# Reading a nanobody interface on a PIN-family toxin

The target is the toxin component of a toxin-antitoxin system, a PIN-family protein from Myxococcota.

Target sequence: MLVVLDTSVLVAAWRSRLGASFELIRLLRAGRFEIAVSVPLVVEYESALLRNMSPGQRPSHVTAFVDYLCRVAHKQDVFFLWRPVLNDPNDDMVVELAMASRASAIITHNLRDFVPAAGLGVRVLAPAQFLLHLQGR

Starting nanobody, numbered sequentially along the chain: EVQLQESGGGLVQAGGSLRLSCAASGRTSDILIMGWFRQAPGKEREFVAEIIVNSGSAYYADSVKGRFTISRDNAKNTVYLQMNSLKPEDTAVYYCAAFGLLGGVQDYWGQGTQVTVSS

Folding the sequences together gives this model.
């Protein structure tokens, strides 16, 4: 199953090992699902993680994690020009990637920011909802 | 689970060299960074060096730049710390550390090896 992870999922996983976002990253490592990335999304991932480091994390940890994501992800070029449909251009690039890669869903903590994506046929799930799906619930 | 075993510590005269080794076992595919920390008596543990497993990019504390080199043998899941031009202030217990997918939230530590640099 191919999904796009919104940046909010990675930031949440980096702040707490007790949440669904952390568990999703563990399941990604275990090969339980696949992710798509684009160049703009990877740049946003790195920027957001550097801004949101916890005590005990170093910039080298961000570099190693982003390098890992790039190594395991489906790398999708985004060629489509279409009008922005969301309030944040960073969210538009997530929707564009999900459409171009034919991902099954966008995974995000910010469900309200992605409401218009349903009109484009893109499913949007919270991390906990996706986790239940992967666990056969 | 990841287990780390250090070796190569000992007594050396100032200006001398030592090479520390750290072998990782268990779920080593979870490791993204390996490195070295040290703790002198009465001081807090401090960062020495680390290496990103996949890229080989290395990072050093200012106090050891130019004297210490970290390297890794991917086939053996082993990290090395080559310590040259040793000084008495380098005397400490040296700990191998490994950091998983989520950096400082998922970390593993060895039991340490003593390095003593005499005048």
């Amino acid at each position: 199953m191919l999904v796009v992870l919104d940046t909010s999922v990675l930031v949440a996983a980096w702040r707490s090992r007790l949440g669904a976002s952390f568990e999703l990253i563990r399941l990604l490592r275990a090969g339980r699902f696949e992710i798509a990335v684009s160049v703009p999304l990877v740049v946003e991932y790195e920027s957001a993680l550097l801004r949101n480091m916890s005590p005990g994390q170093r910039p080298s940890h961000v570099t190693a994690f982003v390098d890992y994501l790039c190594r395991v992800a489906h790398k999708q070029d985004v060629f489509f020009l279409w009008r922005p449909v969301l309030n944040d251009p960073n969210d538009d690039m997530v929707v564009e990637l999900a459409m171009a890669s034919r991902a099954s869903a966008i995974i995000t903590h910010n469900l309200r920011d992605f409401v218009p994506a349903a009109g484009l046929g893109v499913r949007v799930l919270a991390p906990a909802q996706f986790l239940l799906h992967l666990q056969g619930r | 689970e990841v287990q780390l075993q250090e070796s190569g510590g000992g007594l050396v005269q100032a200006g001398g060299s030592l090479r520390l080794s750290c072998a990782a076992s268990g779920r080593t595919s979870d490791i993204l960074i390996m490195g070295w920390f040290r703790q002198a008596p009465g001081k807090e543990r401090e960062f020495v060096a680390e290496i990103i497993v996949n890229s080989g990019s290395a990072y050093y504390a200012d106090s050891v730049k130019g004297r210490f080199t970290i390297s890794r043998d991917n086939a053996k899941n082993t990290v090395y710390l080559q310590m040259n031009s040793l000084k008495p202030e380098d005397t400490a217990v040296y700990y191998c550390a490994a950091f998983g997918l989520l950096g400082g939230v998922q970390d593993y530590w060895g039991q340490g090896t003593q390095v003593t640099v005499s005048s």

Nothing here was measured in a binding experiment: the structures and the effects alike come from a structure prediction model.

## 1. Asp30Glu/Tyr59Leu

What happens if Asp30 in CDR1 grows longer but keeps its charge, while Tyr59 in CDR2 gives up its ring for a leucine? The variant scores below the starting design, which remains the running best. There, Asp30 forms a salt bridge with target Arg29, and Tyr59 packs against target Ser60. The variant has no reliable predicted pose, so its new contacts can't be read. Charge alone evidently doesn't guarantee a good result, but the pair leaves open which substitution does the harm.

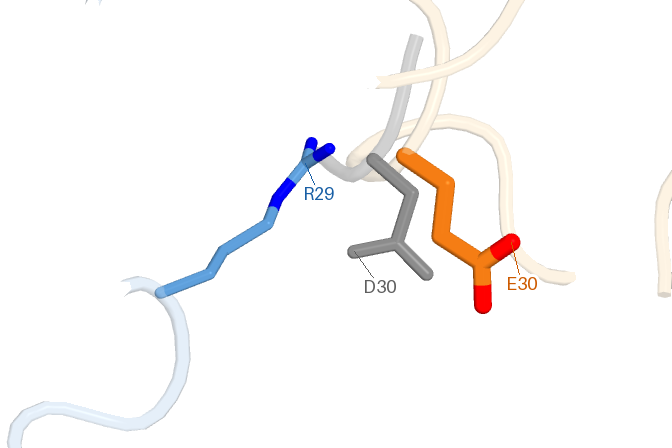
Close-up of Asp30Glu near target Arg29, with the old side chain in gray, the new one in orange and the target in blue. The close-ups each come from a single predicted structure, whose polar contacts are dashed; the text goes by what most predictions agree on, which may be fewer bonds.

## 2. Ile31Trp/Glu50Leu

Could more hydrophobic surface help, with a large tryptophan at position 31 in CDR1 and leucine replacing the charged Glu50 in CDR2? The predicted effect is strongly negative, and the running best stands. Ile31 has no steady contact with the target, but Glu50 forms a salt bridge with target Arg58 and a hydrogen bond to target Ser60. Leucine can make neither, a likely part of the loss. The model offers no dependable pose for the variant, and Trp31 may contribute too.

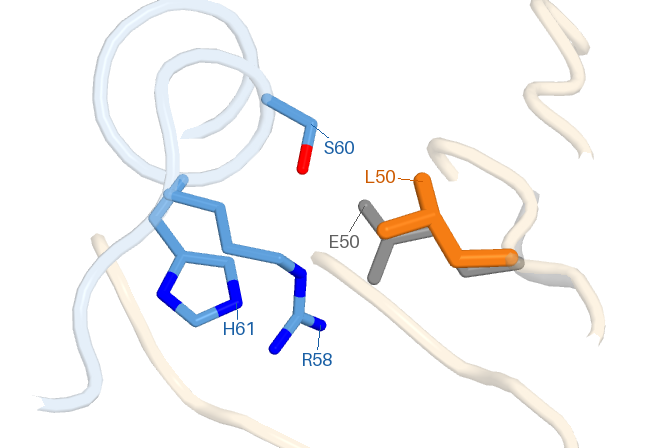
Close-up of Glu50Leu, laid onto the earlier design's pose, with target Arg58, Ser60 and His61.

## 3. Tyr59Phe/Phe99Tyr

Does one hydroxyl matter? Here Tyr59 in CDR2 loses one, and Phe99 in CDR3 gains one. The variant scores level with the running best, which is kept. Phe59 still packs against target Ser60, as tyrosine does, and Tyr99 still packs against target His61, as phenylalanine does. Both positions keep their aromatic ring, which probably explains why so little changes.

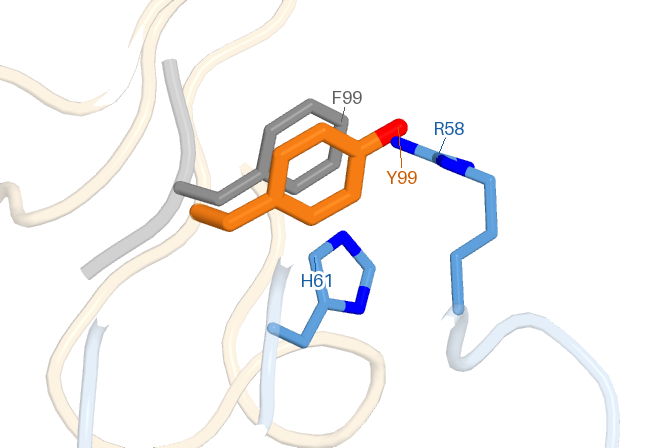
Close-up of Phe99Tyr with target Arg58 and His61.

## 4. Ile33Ser/Ser55His/Val105Asp

What if two hydrophobic residues turn polar or charged, Ile33 in CDR1 and Val105 in CDR3, while Ser55 in CDR2 becomes histidine? This variant is predicted to diminish binding and is set aside. In the running best, Ile33 packs against target Ser60, His61 and Ala64. Val105 packs against target Arg17 and Phe22, and its backbone hydrogen-bonds to Arg17. Ser55 makes no steady contact. The variant's pose is too uncertain to interpret, but losing hydrophobic surface at positions 33 and 105 is a plausible cause.

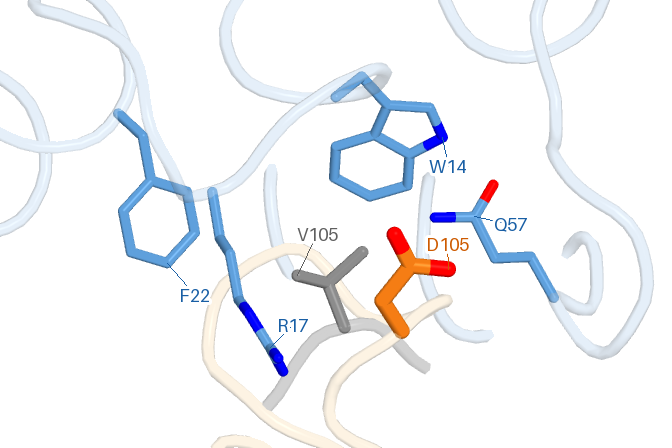
Close-up of Val105Asp with target Trp14, Arg17, Phe22 and Gln57.

## 5. Leu102Thr

Can Leu102, in the middle of CDR3, become the smaller and more polar threonine? The score barely moves, and the running best keeps its leucine. Leu102 packs against target Ala13, Trp14, Phe22, Ile25 and Phe65. Thr102 keeps the first three, and its backbone gains a hydrogen bond to target Gln57. Elsewhere, Asp30 loses its salt bridge with Arg29, Leu32 its packing on Tyr68, and Leu101 its packing on Phe65. These contacts suggest a cost that the score doesn't show.

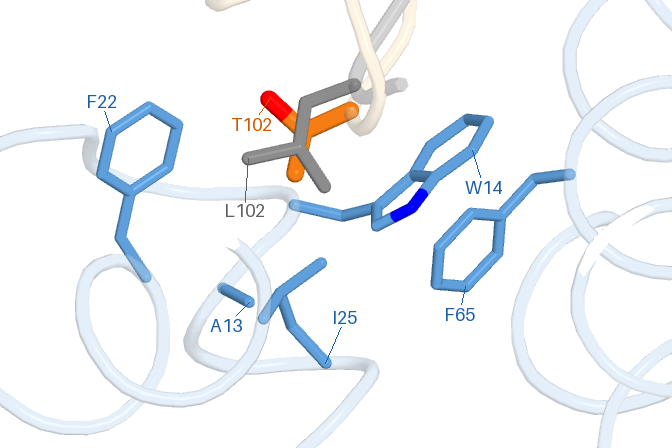
Close-up of Leu102Thr with target Ala13, Trp14, Phe22, Ile25 and Phe65.

## 6. Ile52Leu/Tyr59Trp/Leu101Asp

How does the interface take a negative charge at position 101 in CDR3, alongside a reshaped Ile52 and a bulkier ring at Tyr59, both in CDR2? The variant scores below the running best, which goes on unchanged. There, Leu101 packs against target Ile25, Arg29, Phe65 and Tyr68, Ile52 against Thr63 and Ala64, and Tyr59 against Ser60. No trustworthy pose shows what replaces these contacts. An aspartate probably sits poorly beside Ile25 and Phe65, even with Arg29 nearby, though the other two substitutions may share the blame.

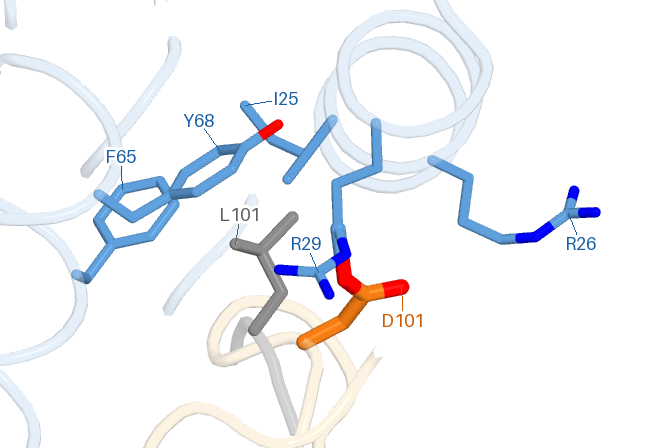
Close-up of Leu101Asp with target Ile25, Arg26, Arg29, Phe65 and Tyr68.

## 7. Ile33Leu/Leu101Val/Gly103Glu

What if hydrophobic residues stay hydrophobic, at position 33 in CDR1 and 101 in CDR3, while Gly103 in CDR3 gains a negatively charged side chain? The predicted effect is positive, and all three substitutions are carried forward. The binder shifts on the target. Leu33 keeps only Ser60 of its three packing partners, and Val101 keeps Arg29, Phe65 and Tyr68 but drops Ile25. Glu103 makes only slight contact with Phe22. Leu32 gains packing on Phe65, while Leu102 loses Ala13 and Val105 loses Arg17. The contact changes are mixed and don't single out a cause.

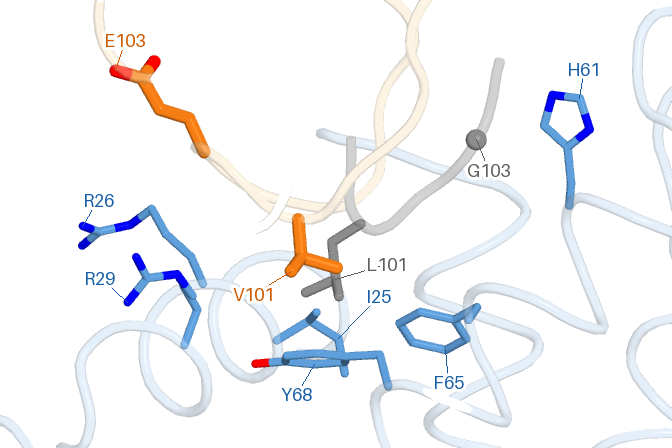
Close-up of Leu101Val/Gly103Glu with target Ile25, Arg26, Arg29, His61, Phe65 and Tyr68.

## 8. Leu102Thr

Does the earlier threonine substitution in CDR3 behave differently in this new background? It scores above the running best this time, and Thr102 is carried forward. In the shifted pose Leu102 no longer has a steady contact with the target, so there is little packing to lose. Thr102 touches target Arg29 lightly, and Glu50 gains packing on Arg58. A polar residue may simply suit a position that is no longer buried against the target.

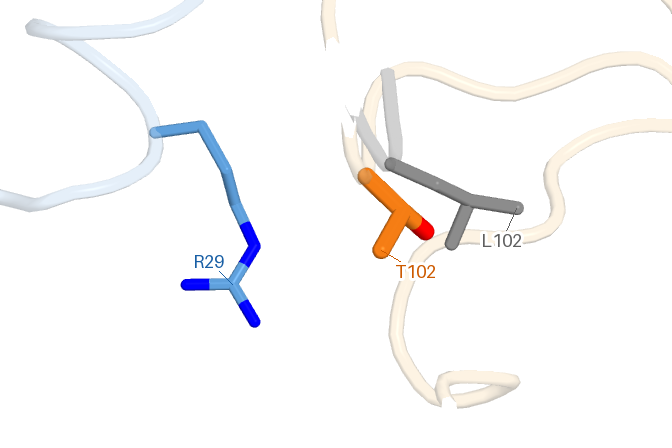
Close-up of Leu102Thr with target Arg29.

## 9. Leu32Phe/Asn54Val/Val105Ile

Would larger or more hydrophobic side chains improve all three loops: phenylalanine at 32 in CDR1, valine at 54 in CDR2 and isoleucine at 105 in CDR3? The variant scores far below the running best and is dropped. Yet Phe32 keeps Leu32's packing on target Ala64 and Tyr68 and adds Arg29 and Phe65, while Val54 packs on Arg71, which Asn54 only grazes. Ile105 holds on to Trp14 but loses Ile25 and Phe65, and Glu50 loses its packing on Arg58. These contacts don't explain so large a drop.

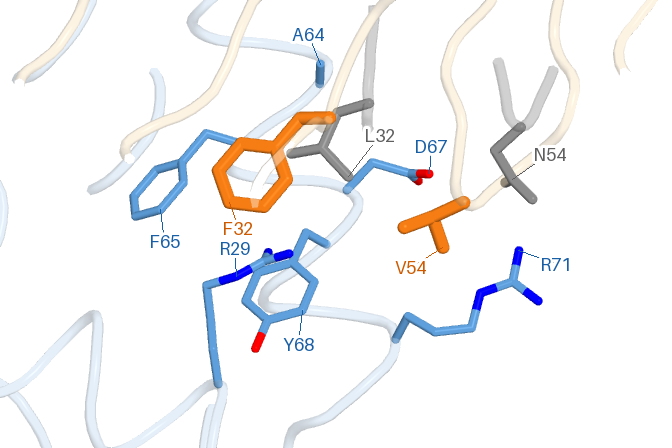
Close-up of Leu32Phe/Asn54Val with target Arg29, Ala64, Phe65, Asp67, Tyr68 and Arg71.

## 10. Asn54Ser/Gly104Leu/Gln106Tyr

What if Asn54 in CDR2 shrinks to serine, while CDR3 gains a leucine at Gly104 and an aromatic ring at Gln106? This combination is predicted to boost binding, and all three substitutions join the running best. Gly104 only brushes target Phe22 and Arg26, whereas Leu104 packs against Trp14, Phe22 and Phe65. Ser54 hydrogen-bonds to Asp67. Tyr106 gives up glutamine's hydrogen bond to Arg17 for light contact with Arg58 and His61. Glu50 also gains a hydrogen bond to His61. Leucine's hydrophobic fit among aromatic residues is a likely contributor, though not an isolated one.

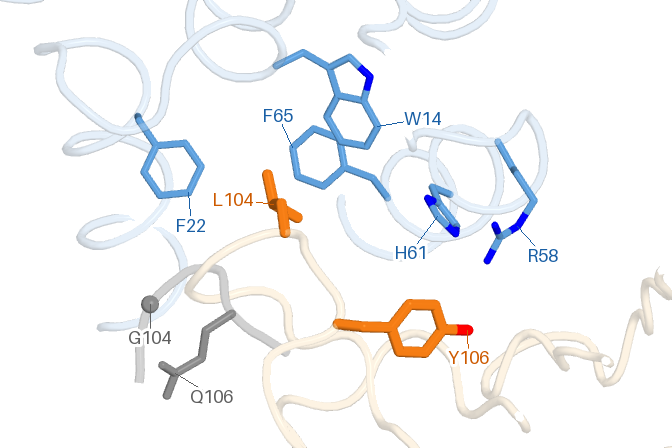
Close-up of Gly104Leu/Gln106Tyr, the old binder laid onto the new pose, with target Trp14, Phe22, Arg58, His61 and Phe65.

## 11. Asp30Gln/Glu103Tyr

Are two negative charges dispensable, Asp30 in CDR1 and Glu103 in CDR3? The predicted effect is negative, so both acids stay. Asp30 forms a salt bridge with target Arg29, where Gln30 merely packs. In the running best Glu103 now bridges to target Arg17 and Arg26, where Tyr103 packs on Phe22 instead. Losing negative charge beside arginines is the probable reason, though the two positions can't be separated here.

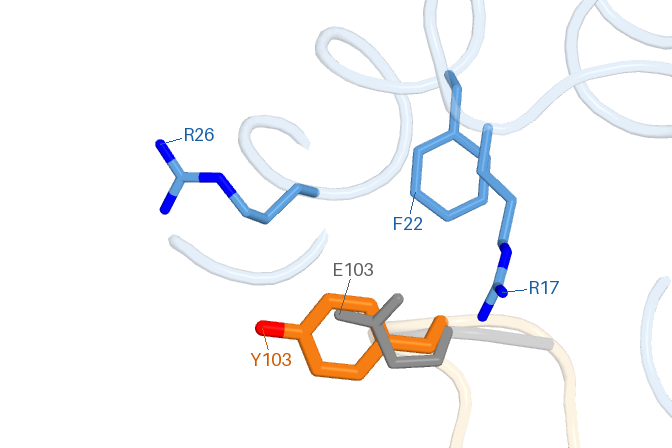
Close-up of Glu103Tyr with target Arg17, Phe22 and Arg26.

## 12. Glu50Ser/Tyr106Ser

Can small, polar serines stand in for Glu50 in CDR2 and Tyr106 in CDR3? The variant scores below the running best, which is retained. Glu50 has a salt bridge with target Arg58 and hydrogen bonds to Ser60 and His61, and Ser50 keeps only slight contact with Ser60. Tyr106's light touches on Arg58 and His61 disappear. Glu103 also loses its salt bridge with Arg26. Serine's missing charge at position 50 is the likeliest cost.

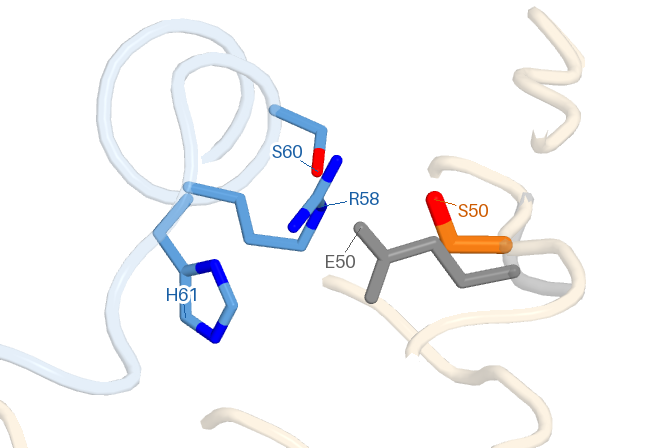
Close-up of Glu50Ser with target Arg58, Ser60 and His61.

## 13. Glu50Phe/Tyr106Asn

What if position 50 in CDR2 takes a large aromatic ring, while Tyr106 in CDR3 loses its own for asparagine? Binding is predicted to diminish sharply, and neither substitution is kept. Phenylalanine can't replace Glu50's salt bridge with target Arg58 or its hydrogen bonds to Ser60 and His61, which probably matters. The variant's placement on the target is too uncertain to show more, and Asn106 could add to the loss.

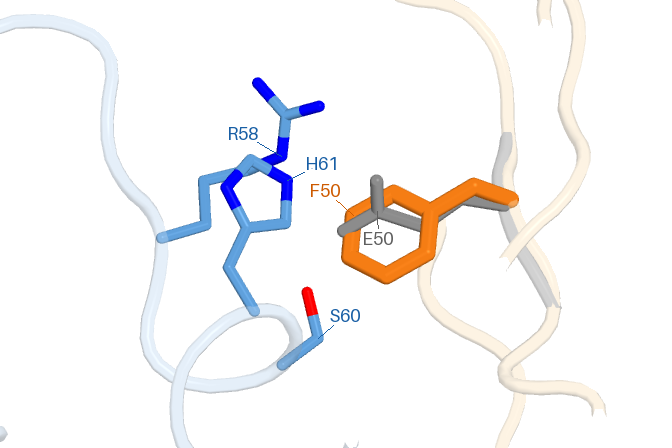
Close-up of Glu50Phe, laid onto the earlier design's pose, with target Arg58, Ser60 and His61.

## 14. Gly100Thr/Asp107Ala

Can substitutions matter in CDR3 where neither side chain reaches the target, with threonine for Gly100 and alanine for Asp107? The variant scores above the running best, and both substitutions are carried forward. Neither position has a steady target contact before or after. Elsewhere, Ser29 gains a hydrogen bond to target Arg29, Val101 packs on Phe65, and the backbone of Thr102 hydrogen-bonds to Arg26, while Ser54 loses its hydrogen bond to Asp67. Threonine is less flexible than glycine, which may steady the loop, but the contacts don't prove it.

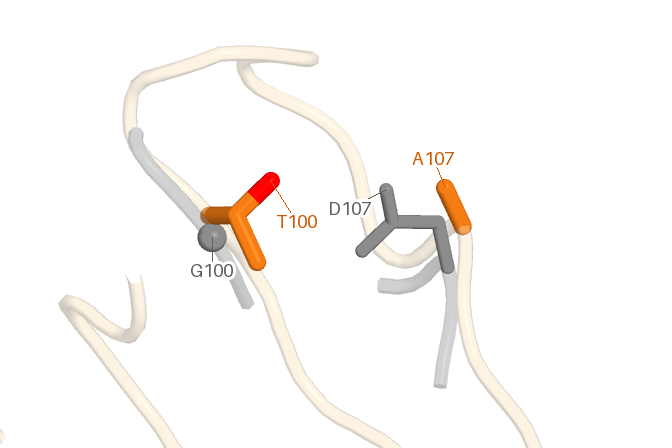
Close-up of Gly100Thr/Asp107Ala, with no target residue close enough to be drawn.

## 15. Leu32Phe/Tyr59Phe/Tyr106Lys

How do a ring at position 32 in CDR1, a lost hydroxyl at Tyr59 in CDR2 and a positive charge at Tyr106 in CDR3 fare together? The predicted effect is strongly negative, and the running best is unchanged. Phe32 keeps Leu32's packing on target Ala64 but not on Phe65 or Tyr68. Phe59 still packs on Ser60. Lys106 lies close to Arg17, and two positive charges repel, a likely part of the problem. Leu104 also loses its packing on Trp14.

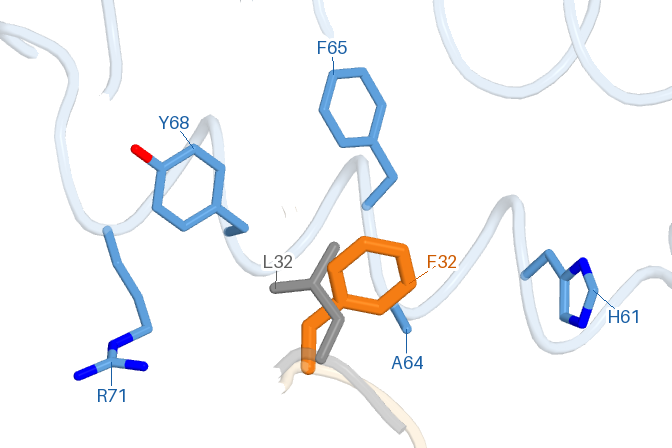
Close-up of Leu32Phe with target His61, Ala64, Phe65, Tyr68 and Arg71.

## 16. Ser54Thr

Does one extra methyl group at position 54 in CDR2 help? The predicted effect is close to nil, and serine stays in the running best. Ser54 only grazes target Asp67 and Arg71, while Thr54 hydrogen-bonds to Arg71 and packs on it. The added contact brings no visible gain, perhaps because this position contributes little either way.

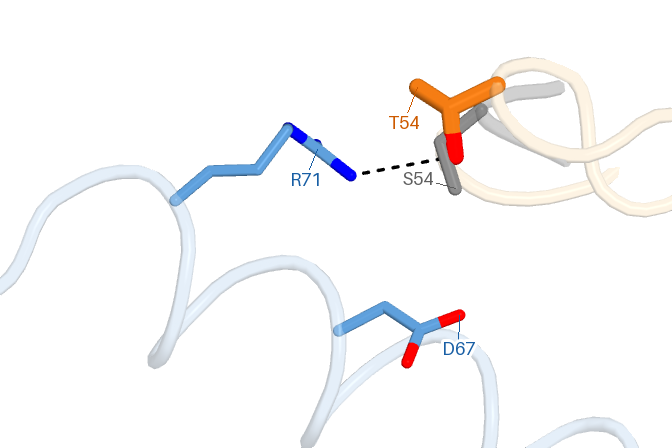
Close-up of Ser54Thr with target Asp67 and Arg71.

## 17. Val101Ile/Glu103Asp

What if two CDR3 residues keep their character but change size, Val101 growing to isoleucine and Glu103 shortening to aspartate? The variant scores about even with the running best, which keeps valine and glutamate. Ile101 holds Val101's packing on target Arg29, Phe65 and Tyr68 and adds Ile25. Asp103 keeps the salt bridge with Arg26 but loses the one with Arg17, along with the backbone hydrogen bond there. Gain and loss may roughly cancel.

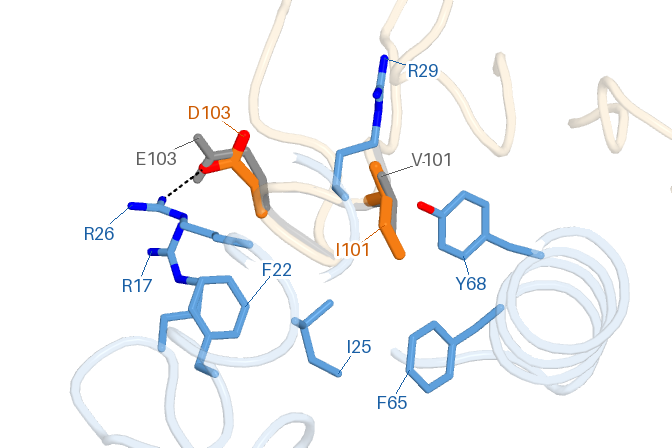
Close-up of Val101Ile/Glu103Asp with target Arg17, Phe22, Ile25, Arg26, Arg29, Phe65 and Tyr68.

## The final design

The overall best is the variant from section 14, which scores far above the starting design. It carries Ile33Leu, Asn54Ser, Gly100Thr, Leu101Val, Leu102Thr, Gly103Glu, Gly104Leu, Gln106Tyr and Asp107Ala.

Final sequence: EVQLQESGGGLVQAGGSLRLSCAASGRTSDILLMGWFRQAPGKEREFVAEIIVSSGSAYYADSVKGRFTISRDNAKNTVYLQMNSLKPEDTAVYYCAAFTVTELVYAYWGQGTQVTVSS

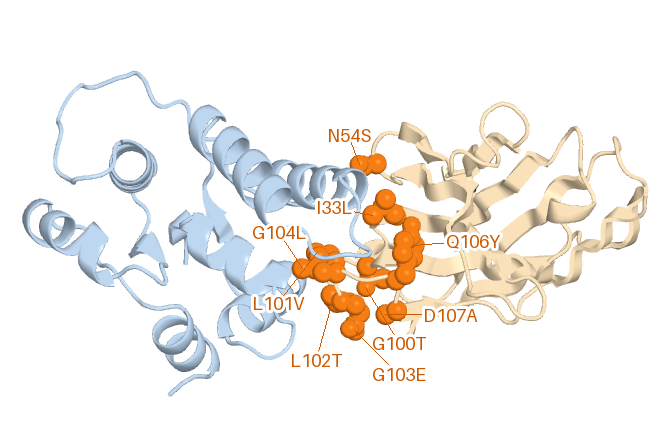
The whole final complex, with the target in pale blue, the binder in pale orange and the side chains that differ from the start as orange spheres.

## What this target wants from a binder

The predictions favor negative charge facing the target's arginines. Glu50 pairs with Arg58, and every variant that replaces it scores lower, always with a partner substitution. Asp30 pairs with Arg29, and both glutamate and glutamine appear there only in losing variants. Position 103 favors an acid, with aspartate about as good as glutamate when tested beside Val101Ile.

Between these charges, the predictions favor hydrophobic side chains. Position 101 accepts leucine, valine or isoleucine near Phe65 and Tyr68, while aspartate appears in a losing variant. Leu104 suits the pocket of Trp14, Phe22 and Phe65. Position 33 favors leucine or isoleucine over serine, and position 32 favors leucine, since phenylalanine appears in two variants that fall far behind. Aromatic rings suit position 99, against His61, and position 59, against Ser60, although tryptophan at 59 occurs in a losing combination.

What to avoid is trading away the acids, placing a positive charge near Arg17, or counting contacts as if each were a gain. Context matters too: Leu102Thr is neutral in one pose and favorable in another. Most of these lessons come from combined substitutions, so they are leads to test one at a time, not settled rules.